# Minibinder mutations against a zinc finger CGNR domain-containing protein

The target is a zinc finger CGNR domain-containing protein from Actinoplanes.

Target sequence: MAMPDLVALINEWGTMPRTLDPTKTGEDPSRTALADDFHPIFATNSTADRAHRITNLLTTTGVRPILTADETGTLTEQWTVADSTQAPRAAAALALRHHLSEHPGRIGVCADDQCADVYVDNSPAGRRRFCCLTCQNRARAAAFRRRARP

Starting binder sequence: MRLQLFLHENGIVEVWDQDDDDEPLLSLPEPATKDEARALARAIKRRLGVPVMFIVVDGPIIIERDDDLR

Co-folded model of the target and the binder:
Amino acid sequence: MAMPDLVALINEWGTMPRTLDPTKTGEDPSRTALADDFHPIFATNSTADRAHRITNLLTTTGVRPILTADETGTLTEQWTVADSTQAPRAAAALALRHHLSEHPGRIGVCADDQCADVYVDNSPAGRRRFCCLTCQNRARAAAFRRRARP
Amino acid sequence: MRLQLFLHENGIVEVWDQDDDDEPLLSLPEPATKDEARALARAIKRRLGVPVMFIVVDGPIIIERDDDLR
């Protein structure tokens, strides 16, 4: 699972994002449960809390590496779970683990008070605070109004 | 670099780095008309060779007009 796929899952199916966006319709309790396992990891400001939550997901899914050899003796690593219903959760936890090990602190939850969508921070300065341009542009307009008040 | 040019309700223009949420790069001291602000956005895009999003603020409504600069 790629990080954009995880973000899309959380924002489409997460309880908090859906509460704040009535255009998100339909029901999928298993996708919502999956999304809600990961939303708190994006929303917390604590690196230790992130590590703890990701570790718990890896532990409870039972995900583990396996090695396979090809005919040339090249080893490839794959991840496996005994319970196939846990595969999406394990894949998401592995993706998030890898992203944060390479890009510390580069996730967040939207700073707009009418939004609970999450994001990956790929900005050059690492100061992204909004899930999308619409929320950012709204916040920039509102900040101007506050500066322009007599 | 990707830029945003905001035209605010009172005609004040701000230019922002789209990817850096710190503060505006530039604020014009006097109000501009919509046509003046759009012409400025086109001039910046042309002279700097960077994408510029033209954003018109109309109360709670934000009108993103990236296509108007083509």
């Amino acid at each position: 699972m790629a990080m954009p796929d995880l973000v899309a899952l959380i924002n489409e199916w997460g309880t908090m994002p859906r509460t704040l966006d009535p255009t998100k319709t339909g029901e999928d309790p298993s996708r919502t449960a999956l999304a809600d396992d990961f939303h708190p990891i994006f929303a917390t400001n604590s690196t230790a809390d992130r590590a703890h939550r990701i570790t718990n997901l890896l532990t409870t899914t039972g995900v583990r590496p396996i090695l396979t050899a090809d005919e040339t003796g090249t080893l490839t690593e794959q991840w496996t779970v005994a319970d196939s219903t846990q595969a999406p959760r394990a894949a998401a936890a592995l993706a998030l683990r890898h992203h944060l090990s390479e890009h510390p602190g580069r996730i967040g939850v939207c700073a707009d008070d009418q939004c609970a969508d999450v994001y990956v921070d790929n900005s050059p300065a690492g100061r992204r605070r909004f899930c999308c341009l619409t929320c950012q542009n709204r916040a920039r307009a509102a900040a101007f109004r506050r500066r322009a008040r007599p | 670099m990707r830029l945003q040019l905001f035209l605010h309700e009172n005609g004040i223009v701000e230019v922002w780095d789209q990817d850096d949420d710190d503060e505006p790069l530039l604020s014009l001291p006097e109000p501009a008309t919509k046509d003046e602000a759009r012409a400025l956005a086109r001039a910046i895009k042309r002279r700097l060779g960077v994408p510029v999003m033209f954003i018109v603020v109309d109360g709670p409504i934000i009108i993103e007009r990236d296509d108007d600069l083509r």

All structures and binding effects described here are computed predictions, not measurements.

## Round 1

Consider I to T at position 12 of the binder, a strand residue resting against target F144. Relative to the starting design, the first reference, predicted affinity is raised. T12 touches the same ring, so the contacts do not explain the gain. This variant becomes the reference.

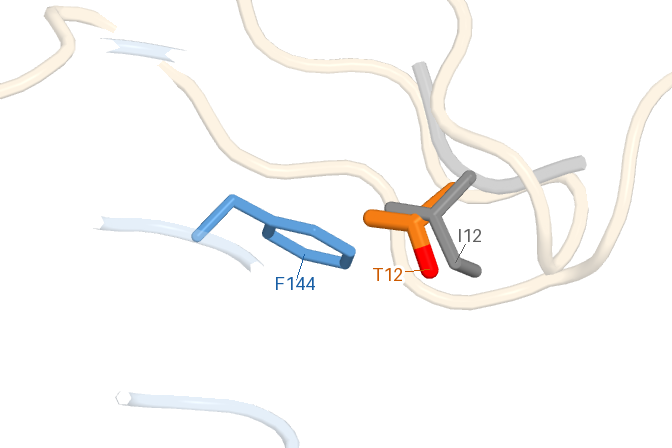
I to T at position 12 beside target F144, with the old side chain gray, the new one orange and target residues blue. Only one of the repeated predictions is pictured each time, with dashes for its possible hydrogen bonds; the discussion ignores those that don't recur across predictions.

## Round 2

The mutations are Q to S at position 4, P to D at position 60 and I to P at position 62. Q4 hydrogen-bonds to target N137 and R140; the other two make no lasting contact. The model says the combination strengthens the interface.

S4 only grazes those partners, but D60 forms a salt bridge with target R145, which binder E9 releases, and P62 packs against target N137 and R138. Binder D21 trades its salt bridge to target R129 for hydrogen bonds to that residue's backbone and to target Q136. The individual contributions cannot be separated, and all three mutations are carried forward.

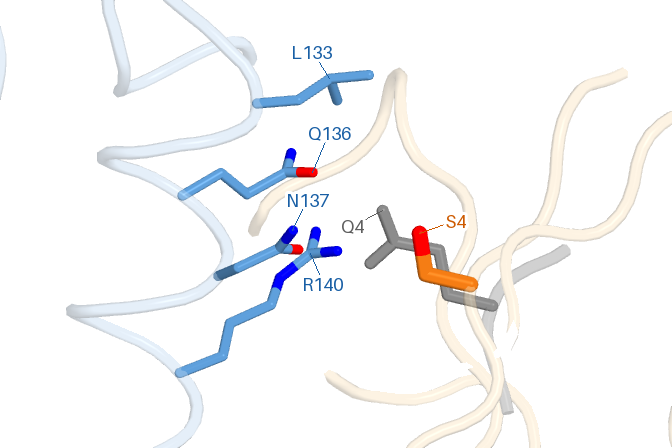
Q to S at position 4, with target L133, Q136, N137 and R140.

## Round 3

W to E at position 16 replaces a strand residue lying against target R140. In predicted binding, the reference has a large advantage. E16 bonds to target Q136 and R140, but binder D17 and D20 lose their backbone hydrogen bonds to R140. A broad ring probably positions this arginine better than a carboxylate does.

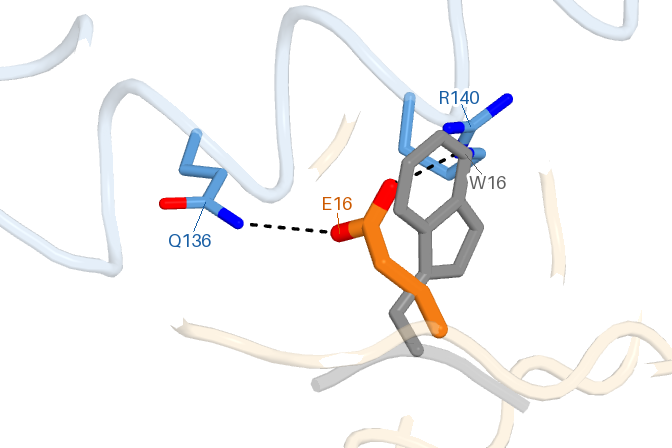
W to E at position 16, with target Q136 and R140.

## Round 4

D to N at position 20 alters a loop residue that packs and forms a salt bridge with target R127, while its backbone bonds to target R140. Afterward, predicted affinity is lower. N20 retains only the backbone bond. Binder D22 pairs with R127 instead, apparently without making up for the missing charge.

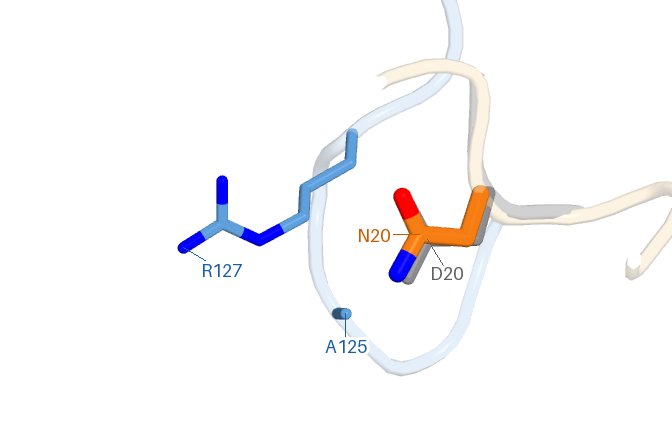
D to N at position 20, with target A125 and R127.

## Round 5

This round combines F to R at position 6 with D to S at positions 19 and 20. F6 lies against target N137 and R140, D19 touches target P124, and D20 pairs with target R127. Together they greatly hurt computed binding, and the model cannot place the binder reliably. Adding a positive charge and removing two negative ones plausibly suits this arginine-rich surface poorly.

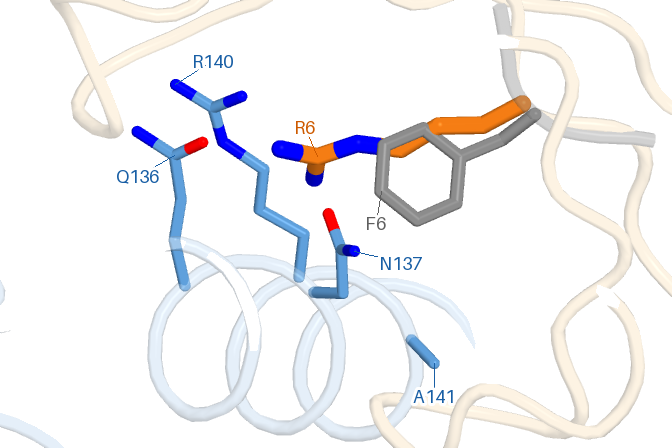
F to R at position 6, overlaid on the earlier design's pose, with target Q136, N137, R140 and A141.

## Round 6

Q to T at position 18 changes a loop residue that touches target L133 and bonds through its backbone to target Q136. The variant is predicted to engage the target more tightly than the reference does. T18 keeps the backbone bond and gives up the packing. Its branched side chain may steady the loop, though the contacts offer no direct explanation. This variant becomes the reference.

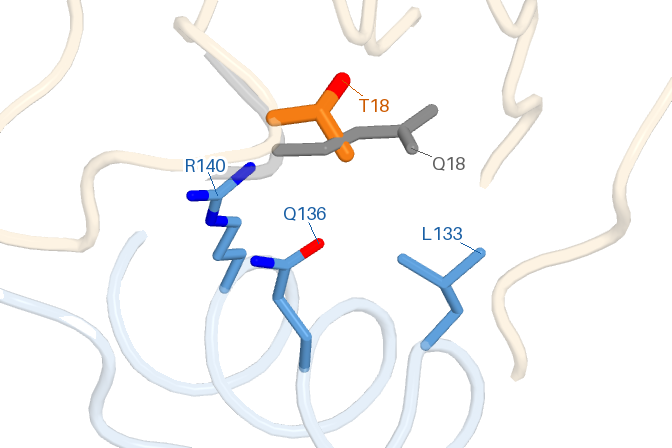
Q to T at position 18, with target L133, Q136 and R140.

## Round 7

Consider N to Q at position 10, D to H at position 21 and E to F at position 64. N10 touches target F144, and E64 hydrogen-bonds to target N137. D21 bonds to target R127, R129 and Q136, packs against R129 and F130, and forms a salt bridge with R140. Predicted affinity is sharply lowered.

Q10 and F64 make no stable contact, and H21 merely brushes the pocket. Losing the aspartate's network is a likely cause, although it is not isolated here.

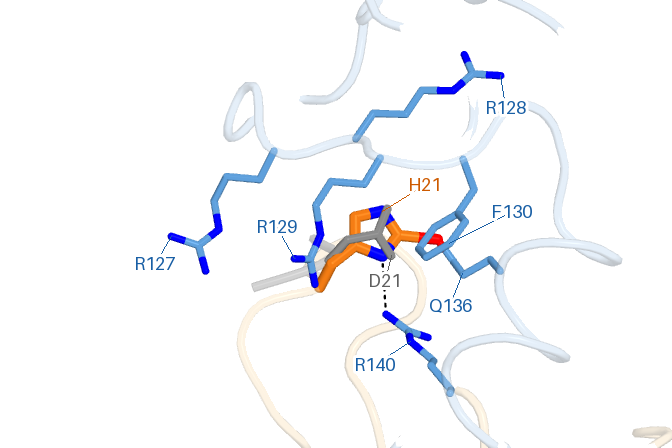
D to H at position 21, with target R127, R128, R129, F130, Q136 and R140.

## Round 8

D to W at position 20 replaces the acid paired with target R127. The model says this greatly weakens the interface. W20 packs against target A125 and R127, but the salt bridge is gone, and binder D21 loses its hydrogen bonds to target Q136 and the R129 backbone. Added surface seems a poor substitute for charge here.

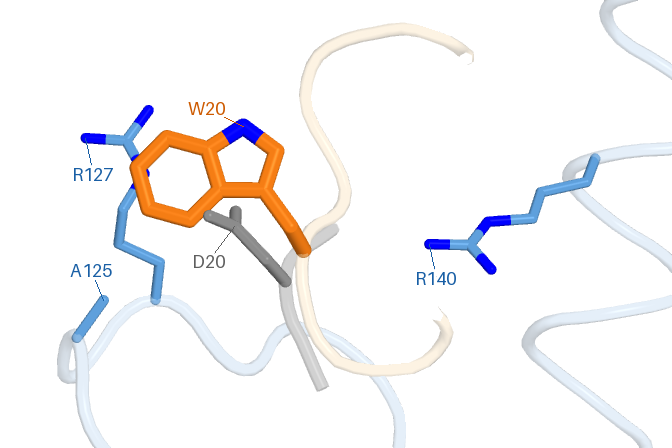
D to W at position 20, with target A125, R127 and R140.

## Round 9

The mutations are R to K at position 2, H to W at position 8 and D to Y at position 60. R2 grazes target L133, H8 rests on target F144, and D60 pairs with target R145. Predicted binding favors the reference by a wide margin. No dependable bound arrangement emerges, so crowding near F144 and loss of the salt bridge remain only possible causes.

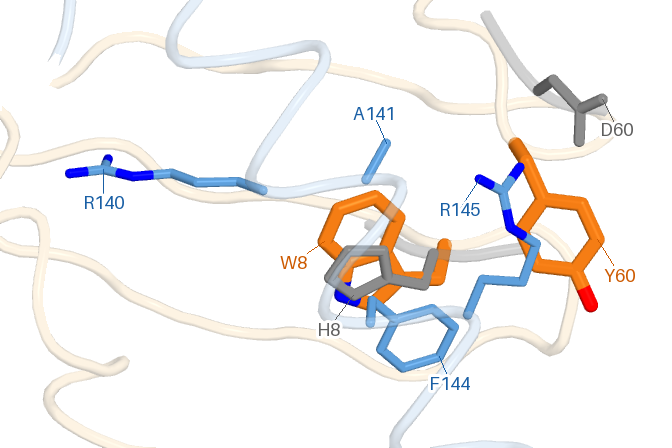
H to W at position 8 and D to Y at position 60, with target R140, A141, F144 and R145.

## Round 10

This round joins F to L at position 6, D to E at position 22 and P to V at position 62. F6 touches target N137 and R140, D22 touches R127, and P62 touches N137 and R138. Afterward, computed affinity is much lower. L6 reaches only R140, while E22 and V62 make no persistent contact. Several packing losses probably add up.

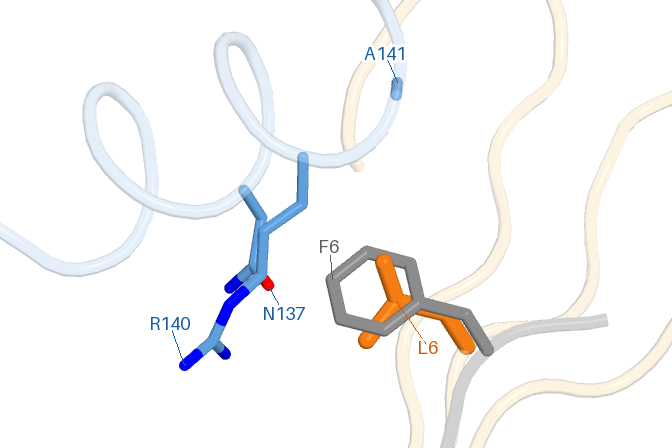
F to L at position 6, with target N137, R140 and A141.

## Round 11

E to V at position 14 changes a strand residue that packs against target F144 and forms a salt bridge with target R147. It neither clearly helps nor hurts predicted binding. V14 keeps the packing, and binder H8 and P62 gain contact with target A141. The salt bridge may be dispensable, or offset by this packing. The reference keeps E14.

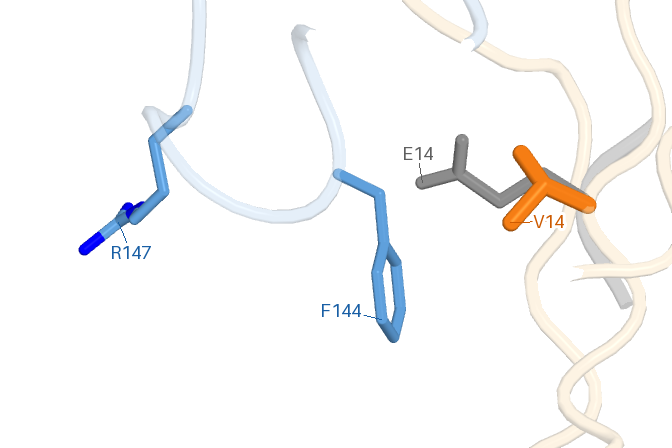
E to V at position 14, with target F144 and R147.

## Round 12

V to Y at position 57 enlarges a strand residue facing target A141. This variant is expected to bind less tightly than the reference does. Y57 retains that contact and bonds to the backbone of target R138, but binder P62 leaves target N137 and binder D21 loses two hydrogen bonds. The ring may nudge the binder out of its close fit.

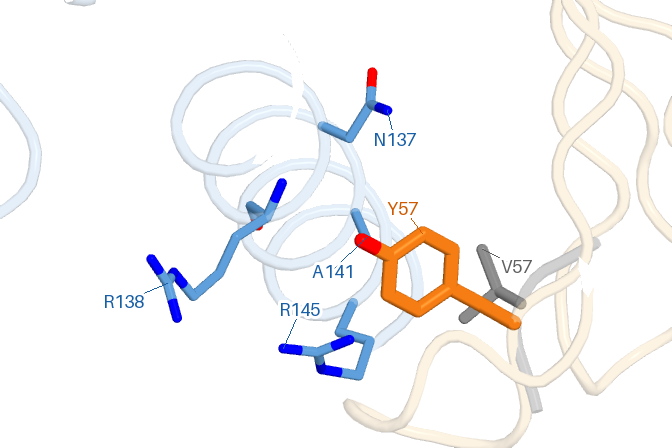
V to Y at position 57, with target N137, R138, A141 and R145.

## Round 13

Consider D to A at position 20, I to V at position 55 and V to I at position 57, whose original side chains contact target R127, N137 and A141, respectively. Predicted affinity is greatly lowered. A20 cannot form the salt bridge, V55 scarcely reaches N137, and I57 still touches A141. Binder D21 again loses two hydrogen bonds. The missing charge fits earlier results, but the other mutations may contribute.

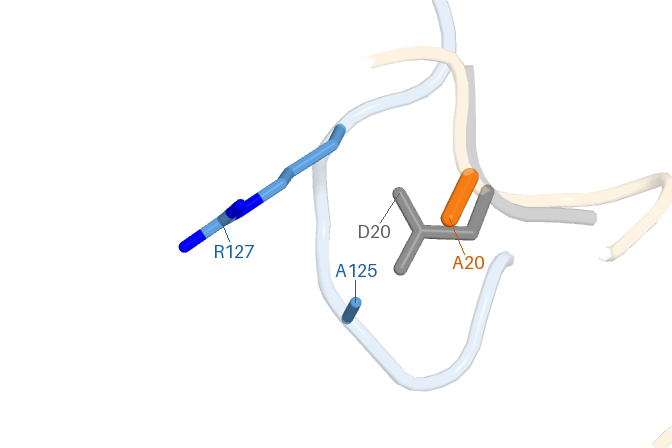
D to A at position 20, with target A125 and R127.

## Round 14

D to N at position 20, the partner of target R127, is now tested with T18 present. The model says it weakens the interface. N20 keeps the backbone bond to target R140 and packs against R127, which pairs with binder D22. Because the amide nearly matches the acid in shape, charge is the likely difference.

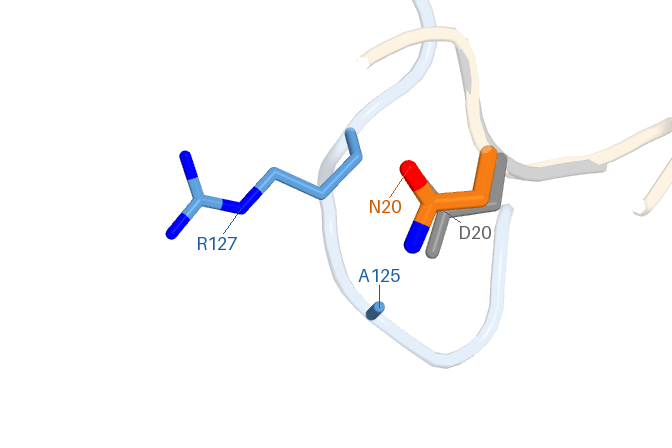
D to N at position 20 in the T18 background, with target A125 and R127.

## Round 15

D to N at position 21 alters the residue nested among target R127, R129, F130, Q136 and R140. In computed binding, the advantage goes to the reference. N21 preserves the packing and the Q136 hydrogen bond, but loses the R140 salt bridge and the bond to the R129 backbone. This pocket appears to prefer a carboxylate.

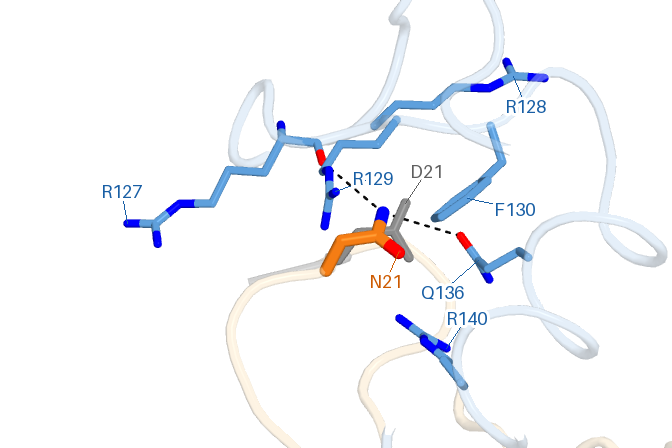
D to N at position 21, with target R127, R128, R129, F130, Q136 and R140.

## Round 16

The mutations are D to Y at position 19, D to I at position 20 and D to T at position 60. D19 skims target S123 and P124, while D20 and D60 pair with target R127 and R145. Afterward, predicted affinity is far lower. The binder shifts, both salt bridges vanish, and Y19 makes only glancing contacts. Removing three acids probably erodes charge complementarity, even though binder E9 takes up R145.

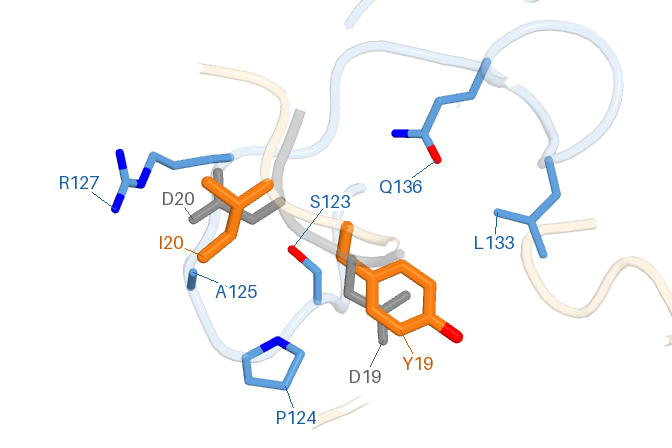
D to I at position 20 and D to Y at position 19, with target S123, P124, A125, R127, L133 and Q136.

## Round 17

This round combines S to W at position 4, T to I at position 12 and W to D at position 16. S4 grazes target R140, T12 touches target F144, and W16 lies against R140. The set severely hurts predicted binding, leaving the binder's placement uncertain. Rounds 1 and 3 make positions 12 and 16 plausible causes; W4 has no separate test.

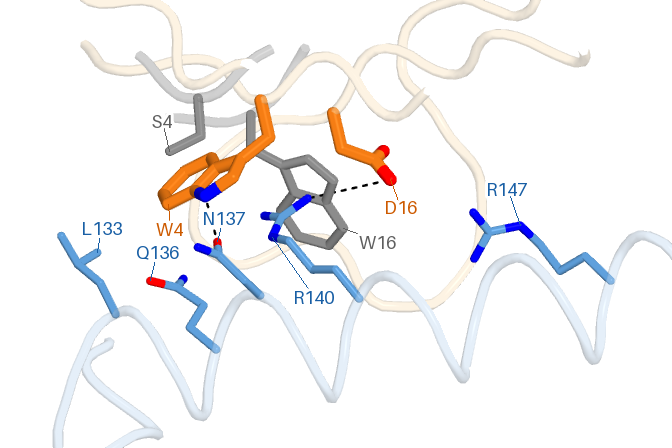
W to D at position 16 and S to W at position 4, with target L133, Q136, N137, R140 and R147.

## Round 18

The mutations are H to F at position 8, W to F at position 16 and R to E at position 46. H8 touches target F144, W16 touches target R140, and the helix residue R46 has no regular contact. The variant is predicted to engage the target far less tightly than the reference does.

F8 touches both target A141 and F144, F16 stays on R140, and E46 remains off the interface. Binder D21, however, loses target F130, Q136 and the R129 backbone. The altered rings may displace its loop, but no single mutation can be blamed.

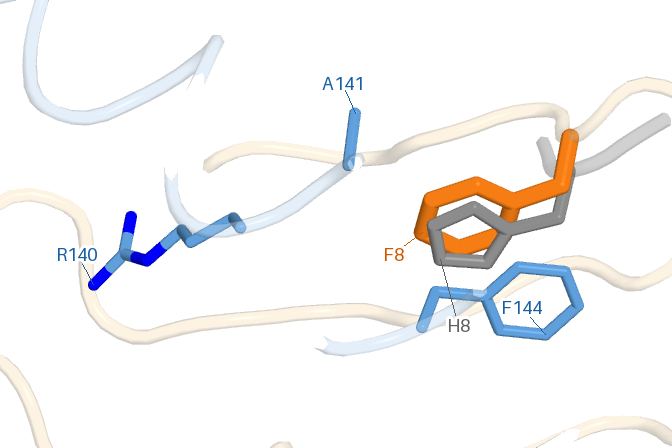
H to F at position 8, with target R140, A141 and F144.

## Final design

The best design is the round 6 variant, carrying S4, T12, T18, D60 and P62. It is predicted to bind far better than the starting design, with a confidently modelled interface.

Final binder sequence: MRLSLFLHENGTVEVWDTDDDDEPLLSLPEPATKDEARALARAIKRRLGVPVMFIVVDGDIPIERDDDLR

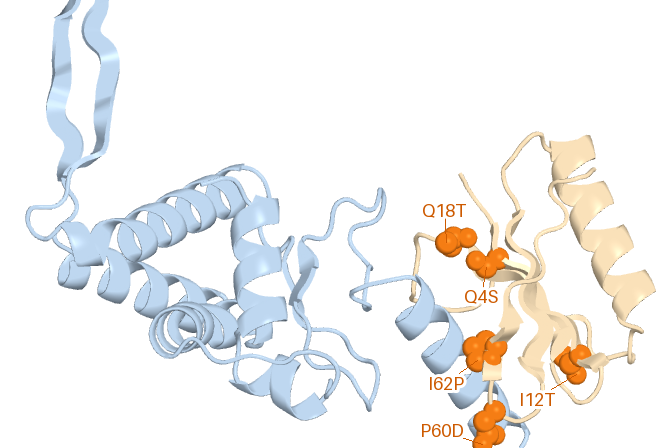
The final complex, with the target pale blue, the binder pale orange and side chains that differ from the start as orange spheres.

## What the target wants

The predictions favor aspartates at binder positions 20 and 21, the first paired with target R127 and the second held between the target's R127–F130 loop, Q136 and R140. Even asparagine lowers predicted affinity at either position. They also favor W16 against target R140, and threonine at position 12, beside target F144, and at loop position 18.

Support for F6 on target R140, H8 on F144, I55 and P62 on N137, and D60 on R145 comes only from combined mutations. Position 14 tolerates valine, whereas position 57, facing target A141, prefers compact valine to tyrosine.

The predictions argue against neutralizing D20 or D21, replacing W16 with an acid, or adding bulk that gains a local contact while disturbing the hydrogen bonds of D21.